# Fitting a nanobody to a barstar-like protein

An aspartate on one of the target's helices sits in a cradle of hydrogen bonds, offered by both the backbone and the side chains of a short nanobody loop. The target is a barstar (barnase inhibitor) domain-containing protein from Methanosphaera. All structures and binding outcomes here are inferred by computation, not measured.

Target sequence: MKYLEINGKMIRKDPVYYLQDVLEYPEYDGSYDKIEQFLENIDEACEIHFINTKCIAGALLDVFISAGEKSDNLTVLIDD

Starting nanobody: QVQLVESGGGLVQPGGSLRLSCAASGFTLSDYGMNWVRQPPGKGLEWVSGISAIHGFKTYADSVEGRFTIIRDNDKKMVYLQMTSLKTEDTAVYYCAREEADTVLPILEGLDVEGQGTQVTVSS

Predicted starting complex, target first:
Amino acid sequence: MKYLEINGKMIRKDPVYYLQDVLEYPEYDGSYDKIEQFLENIDEACEIHFINTKCIAGALLDVFISAGEKSDNLTVLIDD
Amino acid sequence: QVQLVESGGGLVQPGGSLRLSCAASGFTLSDYGMNWVRQPPGKGLEWVSGISAIHGFKTYADSVEGRFTIIRDNDKKMVYLQMTSLKTEDTAVYYCAREEADTVLPILEGLDVEGQGTQVTVSS
Repeated sequence: MKYLEINGKMIRKDPVYYLQDVLEYPEYDGSYDKIEQFLENIDEACEIHFINTKCIAGALLDVFISAGEKSDNLTVLIDD
Repeated sequence: QVQLVESGGGLVQPGGSLRLSCAASGFTLSDYGMNWVRQPPGKGLEWVSGISAIHGFKTYADSVEGRFTIIRDNDKKMVYLQMTSLKTEDTAVYYCAREEADTVLPILEGLDVEGQGTQVTVSS
């Protein structure tokens, strides 16, 4: 079980660099399509927890939550 | 042609309430995240609130949380901002903005702010 925390305060400052680091996806370029594909290809049990979701774009939350709804491996939760 | 028309602003005393309206046309409202931003006198734009397209997640700036509520009515093509417990610091021109980015950006950089806005003045 992989456990990840995504802090919205870090998203607000430098979202691409932060996501590269947290997701261990150094090639990530900021595209919503690429992060959607990344999430769909997670092949181990994974929980992603969002905190401090204020001031981050709704599209980013939508992409992650939708990926969790479609995947048997991925659970995405908003812990605010 | 994409249009967002803001209305409902006015002069109100501290502690008062207002409901701002944003009439959307020229696009399918349900396909886009929608946001309110404001410009206080002599300052730059400040993000206020957003609602996501798919799941309807509502988010708020710390300065307005607990006092403002964003509402979207896709059938009427309207977005609202219900404001309560207004403070003098809330004085600004308020704009409705559509989320435009296809990449992860700081929230203001991903917004298309094109309307005339509606003036909210909170004064004794």

Numbering is sequential along each chain, with no antibody scheme. The aspartate is target Asp62, and its cradle runs from binder Ser52 to His55 in CDR2, the second binding loop. Binder residues 102 to 107, in CDR3, cover a neighbouring surface that includes target Pro15, Tyr32 and Cys55. Each variant edits the working design, the best nanobody so far, and is compared with it.

## Ser52Lys, Ala53Arg and Leu105Met

This variant brings a large predicted loss. In the working design, binder Ser52 lies against target Gly58 and hydrogen-bonds to target Asp62, as does the backbone of binder Ala53. Binder Leu105 only grazes target Pro15. The variant cannot be placed reliably on the target. Positive charges might seem to suit an aspartate, but these long side chains probably lack room.

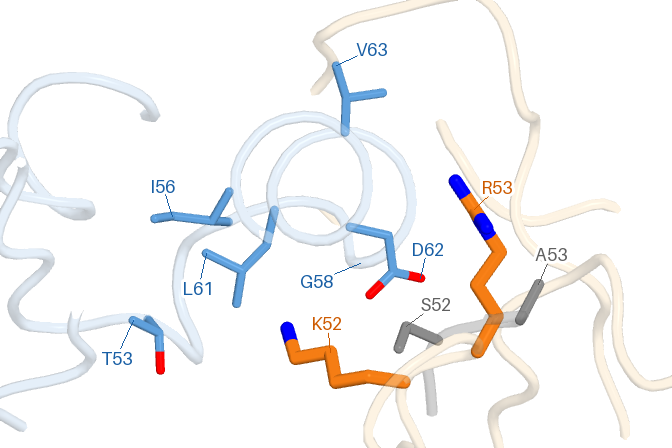
Ser52Lys and Ala53Arg near target Gly58 and Asp62, with old side chains in gray, new ones in orange and target residues in blue. These views use one predicted model apiece and draw its polar contacts as dashes; the text counts only contacts that most of the models share.

## Phe57Leu and Glu99Ile

The predicted loss is again large. Binder Phe57 covers a hydrophobic patch of target Leu61, Ile65 and Ile78, while binder Glu99 brushes target Tyr32 and Ala57 to Ala59. The edits shrink one side chain and strip the charge from the other. No dependable complex emerges to show which matters more.

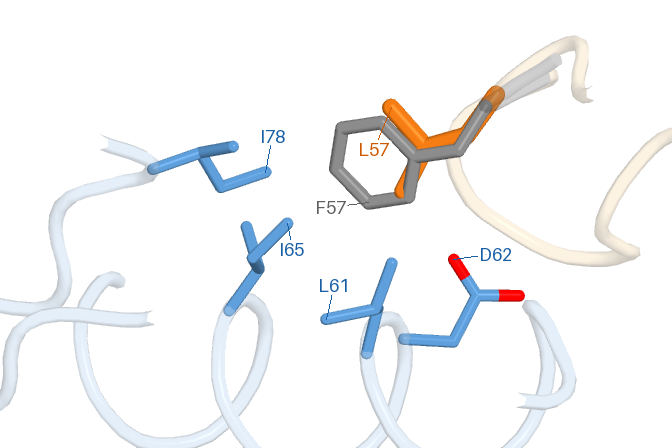
Phe57Leu beside target Leu61, Ile65 and Ile78.

## Ile54Thr and Ile107Trp

Predicted binding is essentially unchanged, so the working design stays. Binder Thr54 rests on target Asp62 and keeps isoleucine's backbone hydrogen bond, which needs no particular side-chain atom. Binder Trp107 retains target Cys55 and Ile56 but trades Ala57 for Arg12, suggesting there is space here for an aromatic ring.

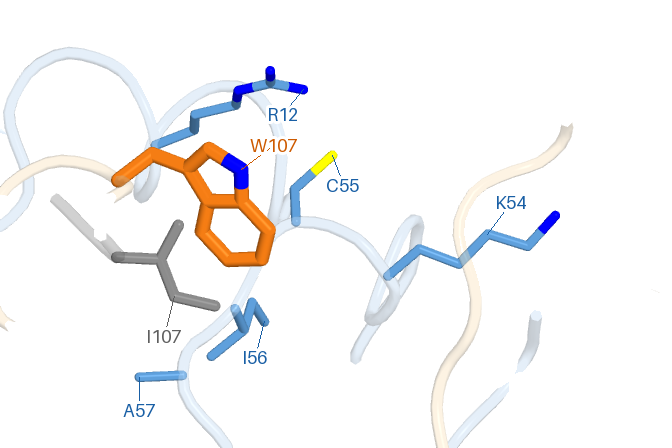
Ile107Trp with target Arg12, Cys55, Ile56 and Ala57.

## Ser52Asp, Phe57Trp and Asp102Lys

Together these edits cause a large predicted loss, leaving the binding geometry uncertain. Binder Asp52 would put a negative charge where serine hydrogen-bonds to target Asp62, a likely repulsion. Tryptophan may also crowd target Leu61 and Ile65. Binder Asp102 meets target Tyr32 backbone to backbone, so the lysine's effect is harder to read.

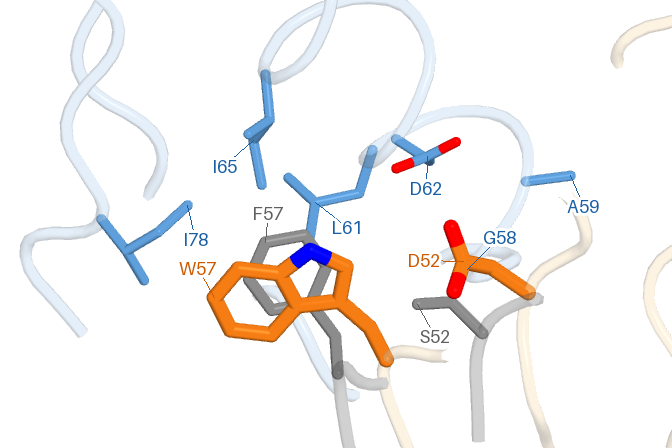
Phe57Trp and Ser52Asp around target Gly58, Leu61, Asp62 and Ile65.

## His55Asn and Phe57Leu

The prediction holds about level, and neither edit is kept. Binder Asn55 preserves histidine's hydrogen bonds to target Asp62 and its contact with Ile65, but gives up target Ser66 and Glu69. Binder Leu57 covers target Leu61 and Ile65 without reaching Ile78. Elsewhere, binder Thr103 picks up target Ser31, and binder Ile107 leaves target Cys55.

Since Phe57Leu is tolerated here, Glu99Ile becomes the likelier cause of the earlier loss.

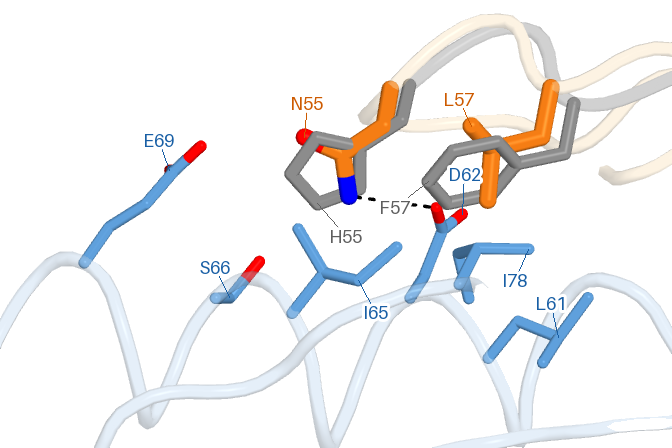
His55Asn and Phe57Leu along target Leu61, Asp62, Ile65 and Glu69.

## His55Tyr and Glu99Asn

A large predicted loss follows, with no trustworthy placement of the nanobody. Binder His55 hydrogen-bonds to target Asp62 and Glu69, and the longer tyrosine may not fit where histidine and asparagine do. Shortening and neutralizing binder Glu99 could equally be responsible.

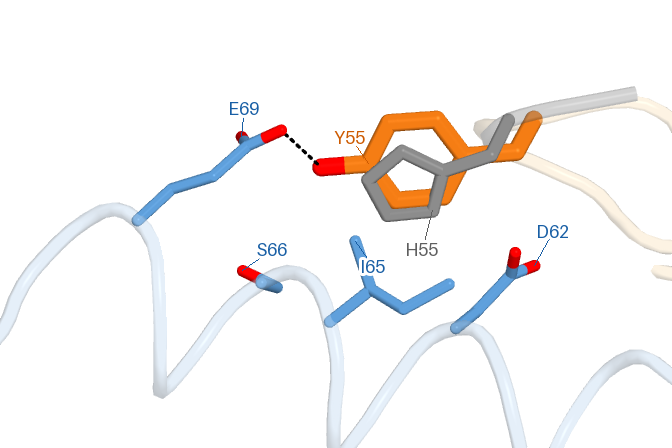
His55Tyr next to target Asp62, Ile65, Ser66 and Glu69.

## His55Tyr and Glu99Leu

This pairing also gives a large predicted loss and an unresolved interface. Tyrosine again replaces the histidine beside target Asp62, and a hydrophobic residue at binder position 99 fares no better than a polar amide. Both variants add the tyrosine and remove the glutamate, so the two effects remain entangled.

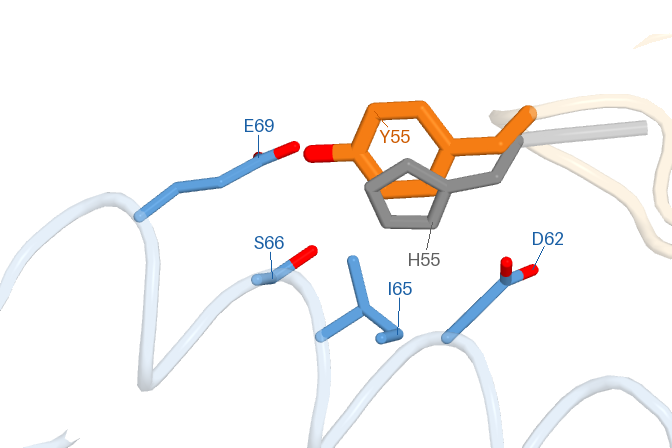
His55Tyr laid onto the earlier design's pose, near target Asp62, Ile65 and Glu69.

## Ala53Asp, Glu99Leu and Val104Thr

The result is a predicted loss, though a less severe one. Binder Val104 nestles among target Pro15, Leu19, Tyr32 and Leu60, where threonine would bring a hydroxyl into largely nonpolar surroundings. Binder Asp53 would add an acid beside target Asp62, and binder Glu99 is gone again. Any of these could hurt, and the modelled complex is too uncertain to separate them.

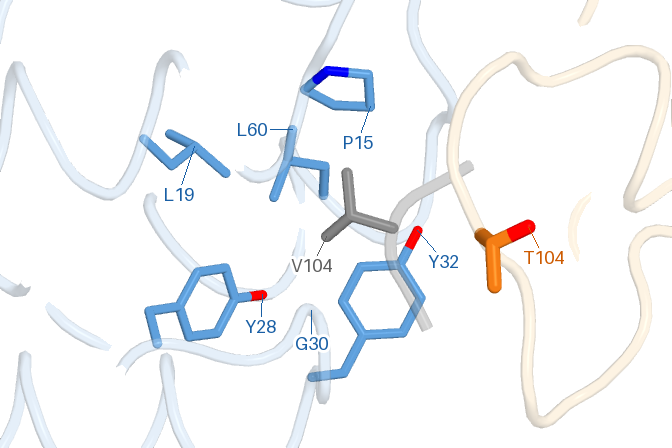
Val104Thr laid onto the earlier design's pose, among target Pro15, Leu19, Tyr32 and Leu60.

## Ser52Asp and Ala53Arg

Here the predicted loss is large. Small binder residues that hydrogen-bond to target Asp62 give way to charged ones, and no clear binding mode remains. Each edit has already appeared in another losing variant, which fits the idea that this end of the loop needs compact, neutral side chains.

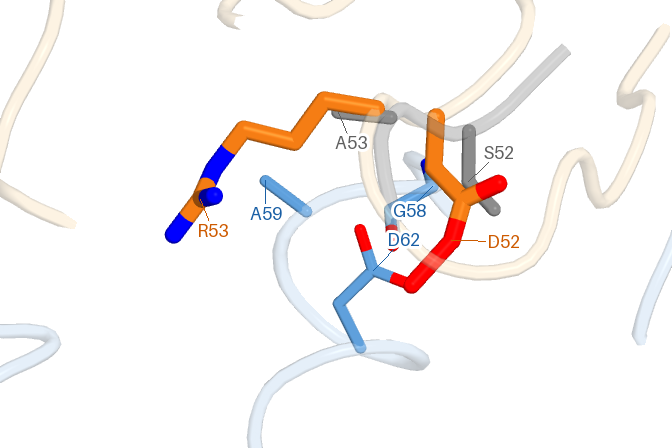
Ser52Asp and Ala53Arg by target Gly58, Ala59 and Asp62.

## Ile54His and Pro106Tyr

These edits produce a large predicted loss. Binder Ile54 leans on target Asp62 and binder Pro106 on target Pro15, but their replacements cannot be located with confidence. Removing proline may loosen CDR3, since its ring restrains the backbone, and either new aromatic ring could be awkward to house.

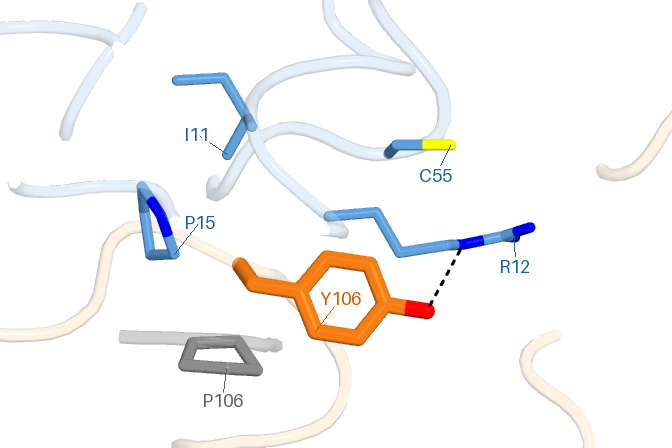
Pro106Tyr near target Ile11, Arg12, Pro15 and Cys55.

## Gly33Ala, Phe57Ile and Asp102His

This variant delivers a large predicted gain and becomes the working design. Binder Gly33 has no steady partner, whereas alanine, with its added methyl group, meets target Gly58. Binder Ile57 covers target Leu61, Ile65 and Ile78 as phenylalanine does, and binder His102 keeps the backbone pairing with target Tyr32. Binder Thr103 also gains target Ser31.

The methyl may fill a gap over the target's glycine, and dropping an aspartate may help against an acidic target. None of the edits is tested alone, so the gain belongs to the set.

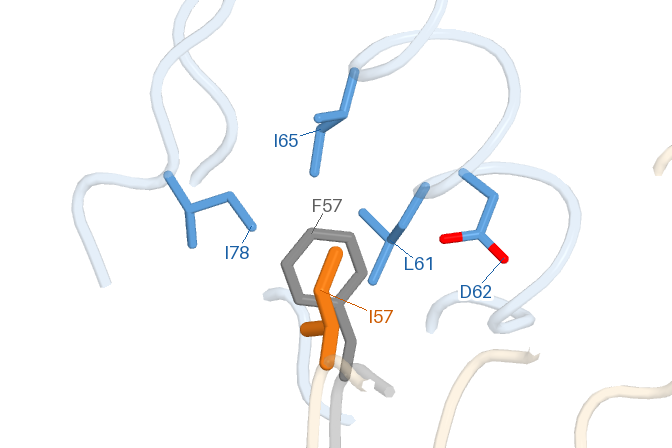
Phe57Ile against target Leu61, Ile65 and Ile78.

## Glu99Leu and Thr103Val

The outcome is a large predicted loss, without a reliable complex. In the new working design, binder Glu99 touches target Ala57 and hydrogen-bonds to the backbone of target Gly58 and Ala59. These begin a helix, where exposed amide groups typically welcome a carboxylate, and leucine cannot supply such bonds. Valine also removes the hydroxyl of binder Thr103, which lies on target Gly30 and Ser31.

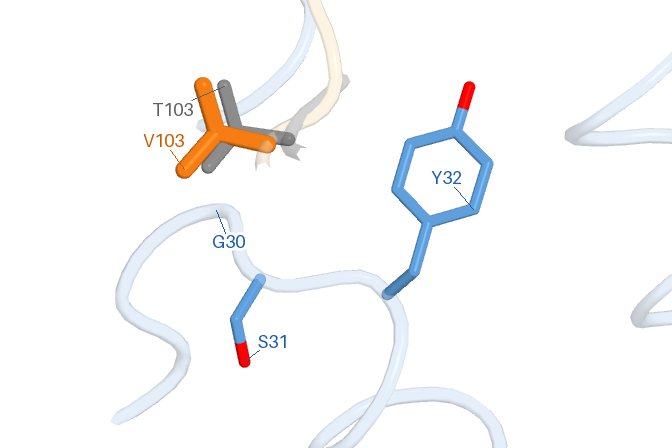
Thr103Val alongside target Gly30, Ser31 and Tyr32.

## Ile54Leu and Ile107Phe

A predicted gain carries both edits into the working design. Binder Leu54 engages target Asp62 just as isoleucine does. Binder Phe107 adds target Ile56 to the existing contacts with Cys55 and Ala57, so its flat ring may cover this loop better.

The rest of the interface shifts too. A salt bridge forms between binder Glu65 and target Lys54, as in the starting design. Binder Val104 settles against target Gly30 and away from Leu19, while binder Thr103 lifts off target Gly30 and Ser31.

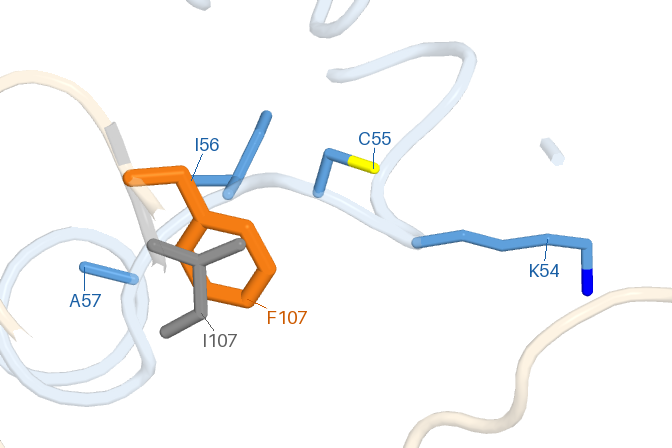
Ile107Phe over target Cys55, Ile56 and Ala57.

## His102Lys and Phe107Pro

The pair incurs a large predicted loss, and its position on the target is unclear. Proline removes the ring that covers target Cys55 to Ala57 and may bend CDR3 out of shape. Lysine could in principle keep histidine's backbone bond to target Tyr32, although both variants with binder Lys102 lose heavily.

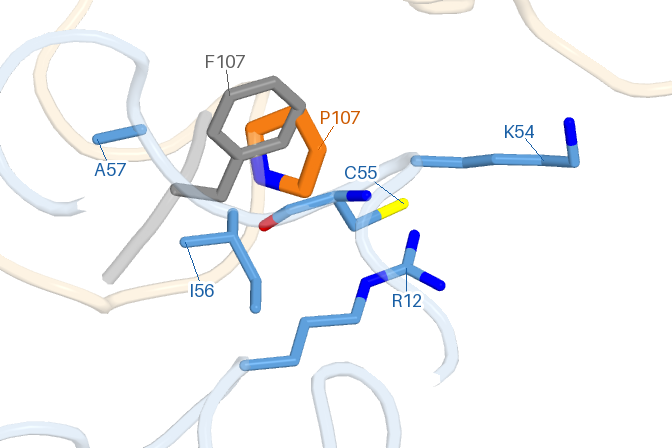
Phe107Pro laid onto the earlier design's pose, by target Cys55, Ile56 and Ala57.

## Ser52Glu and Leu54Phe

Another large predicted loss results, with no settled interface. Glutamate replaces the small hydrogen-bond donor at binder position 52 with a longer acid, plausibly crowding target Gly58 and repelling target Asp62. Phenylalanine adds bulk where binder Leu54 rests on that same aspartate.

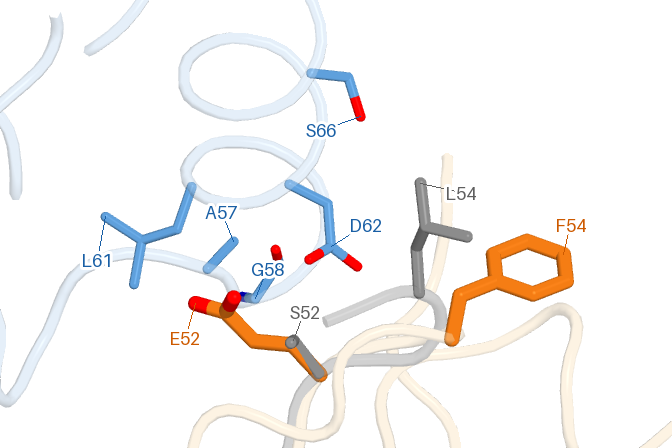
Ser52Glu and Leu54Phe laid onto the earlier design's pose, near target Gly58, Asp62 and Ser66.

## Leu54His and Glu99Asn

This combination shows a large predicted loss and cannot be positioned reliably. Asparagine is neutral and probably too short to reproduce binder Glu99's bonds to the backbone of target Gly58 and Ala59. Histidine at binder position 54, beside target Asp62, also features in an earlier loss, so it remains a suspect.

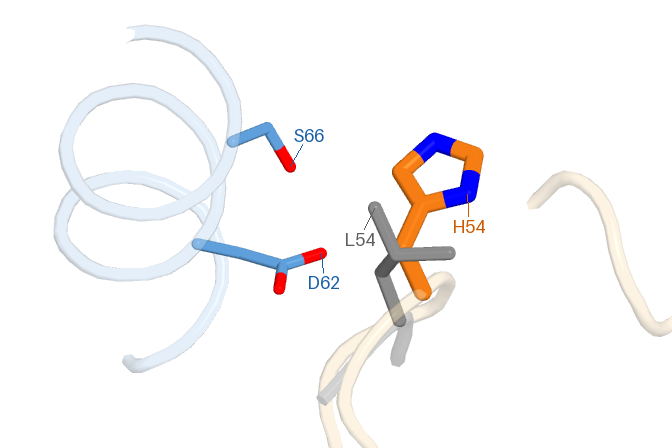
Leu54His beside target Asp62 and Ser66.

## His102Phe and Leu105Tyr

The two aromatic edits lead to a large predicted loss and no dependable structure for the complex. The old contacts do not explain it: binder His102 holds target Tyr32 through its backbone, and binder Leu105 only skims target Pro15. A change in loop shape is one possibility.

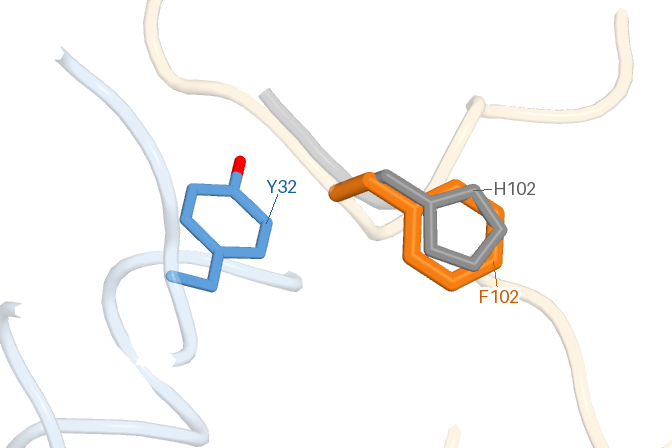
His102Phe next to target Tyr32.

## Ile57Thr and Val104Phe

For this variant the predicted loss is large, and the new contacts are unresolved. Threonine makes binder position 57 smaller and more polar where isoleucine covers target Leu61 and Ile65. Phenylalanine may overfill binder Val104's niche among target Pro15, Gly30 and Tyr32, straining the backbone hydrogen bond to that glycine.

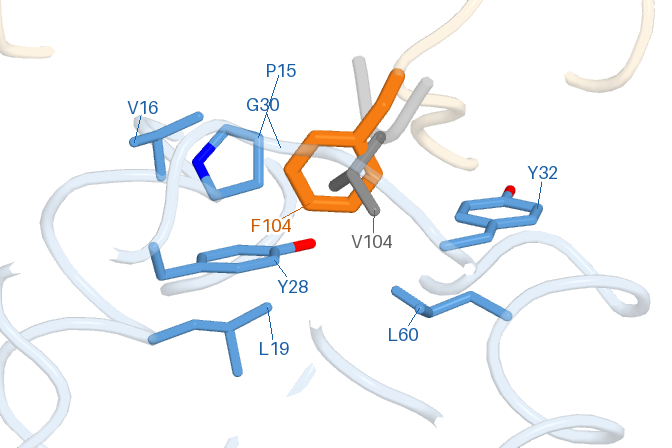
Val104Phe among target Pro15, Leu19, Gly30 and Tyr32.

## Leu54Ile and Thr103Ile

These edits yield a predicted gain, and both are kept. Binder position 54 returns to isoleucine with the same contacts to target Asp62, and binder Ile103, like threonine, makes only glancing contact with target Gly30 and Tyr32. The contacts therefore leave the gain unexplained. It does suggest that threonine's hydroxyl is dispensable, pointing to Glu99Leu as the likelier problem in the variant with Thr103Val.

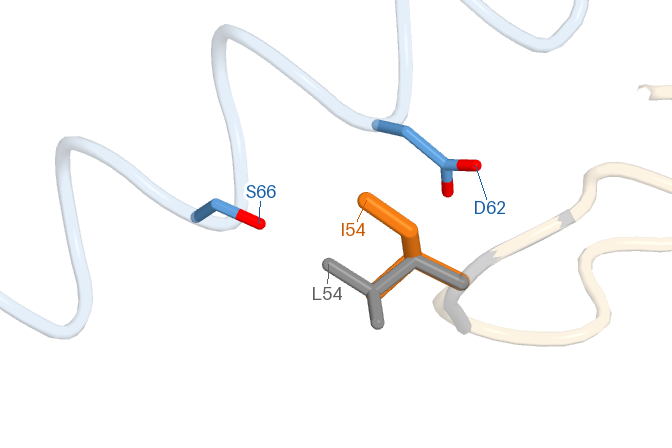
Leu54Ile with target Asp62 and Ser66.

## The resulting design

The best design overall carries Gly33Ala, Phe57Ile, Asp102His, Thr103Ile and Ile107Phe. It shows a large predicted gain over the start, and its interface is modelled with confidence.

Final nanobody: QVQLVESGGGLVQPGGSLRLSCAASGFTLSDYAMNWVRQPPGKGLEWVSGISAIHGIKTYADSVEGRFTIIRDNDKKMVYLQMTSLKTEDTAVYYCAREEAHIVLPFLEGLDVEGQGTQVTVSS

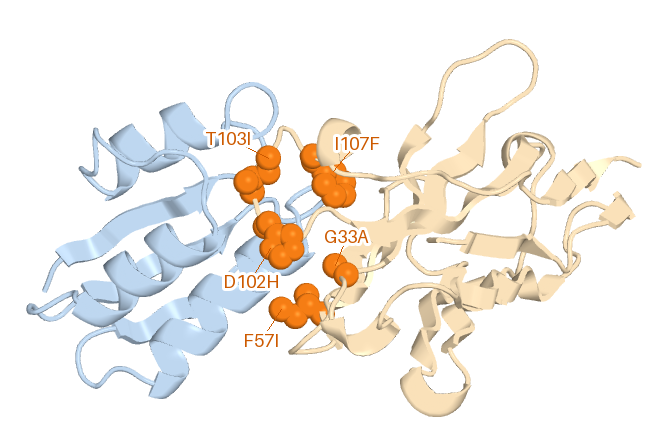
The whole final complex, with the target in pale blue, the binder in pale orange and side chains that differ from the start as orange spheres.

## What this target wants from a binder

Every variant combines edits, so preferences at single positions are inferences. Around target Asp62, the predictions favor a compact loop rich in hydrogen bonds: binder Ser52, a small Ala53, a non-aromatic residue such as isoleucine at 54, and histidine or asparagine at 55. At the start of the same helix, they favor binder Ala33 against target Gly58, and binder Glu99 bonded to the backbone of target Gly58 and Ala59. Every variant that replaces this glutamate is a predicted loss.

The favored hydrophobic side chains match the size of their sites. Binder Ile57 suits target Leu61 and Ile65, binder Val104 fits between target Pro15 and Tyr32, binder Pro106 rests on target Pro15, and binder Phe107 covers target Cys55 to Ala57. Backbone bonds tie binder His102 to target Tyr32 and binder Val104 to target Gly30, with isoleucine accepted between them. Target Lys54 is met by the binder's Trp47 and by salt bridges from the binder's own Asp62 and Glu65, none of which is varied.

The predictions argue against charged or long side chains at binder positions 52 and 53, aromatic rings at 54, and tyrosine at 55. They also disfavor variants that put polar or oversized residues at 57 or 104, remove the proline at 106, or introduce one at 107.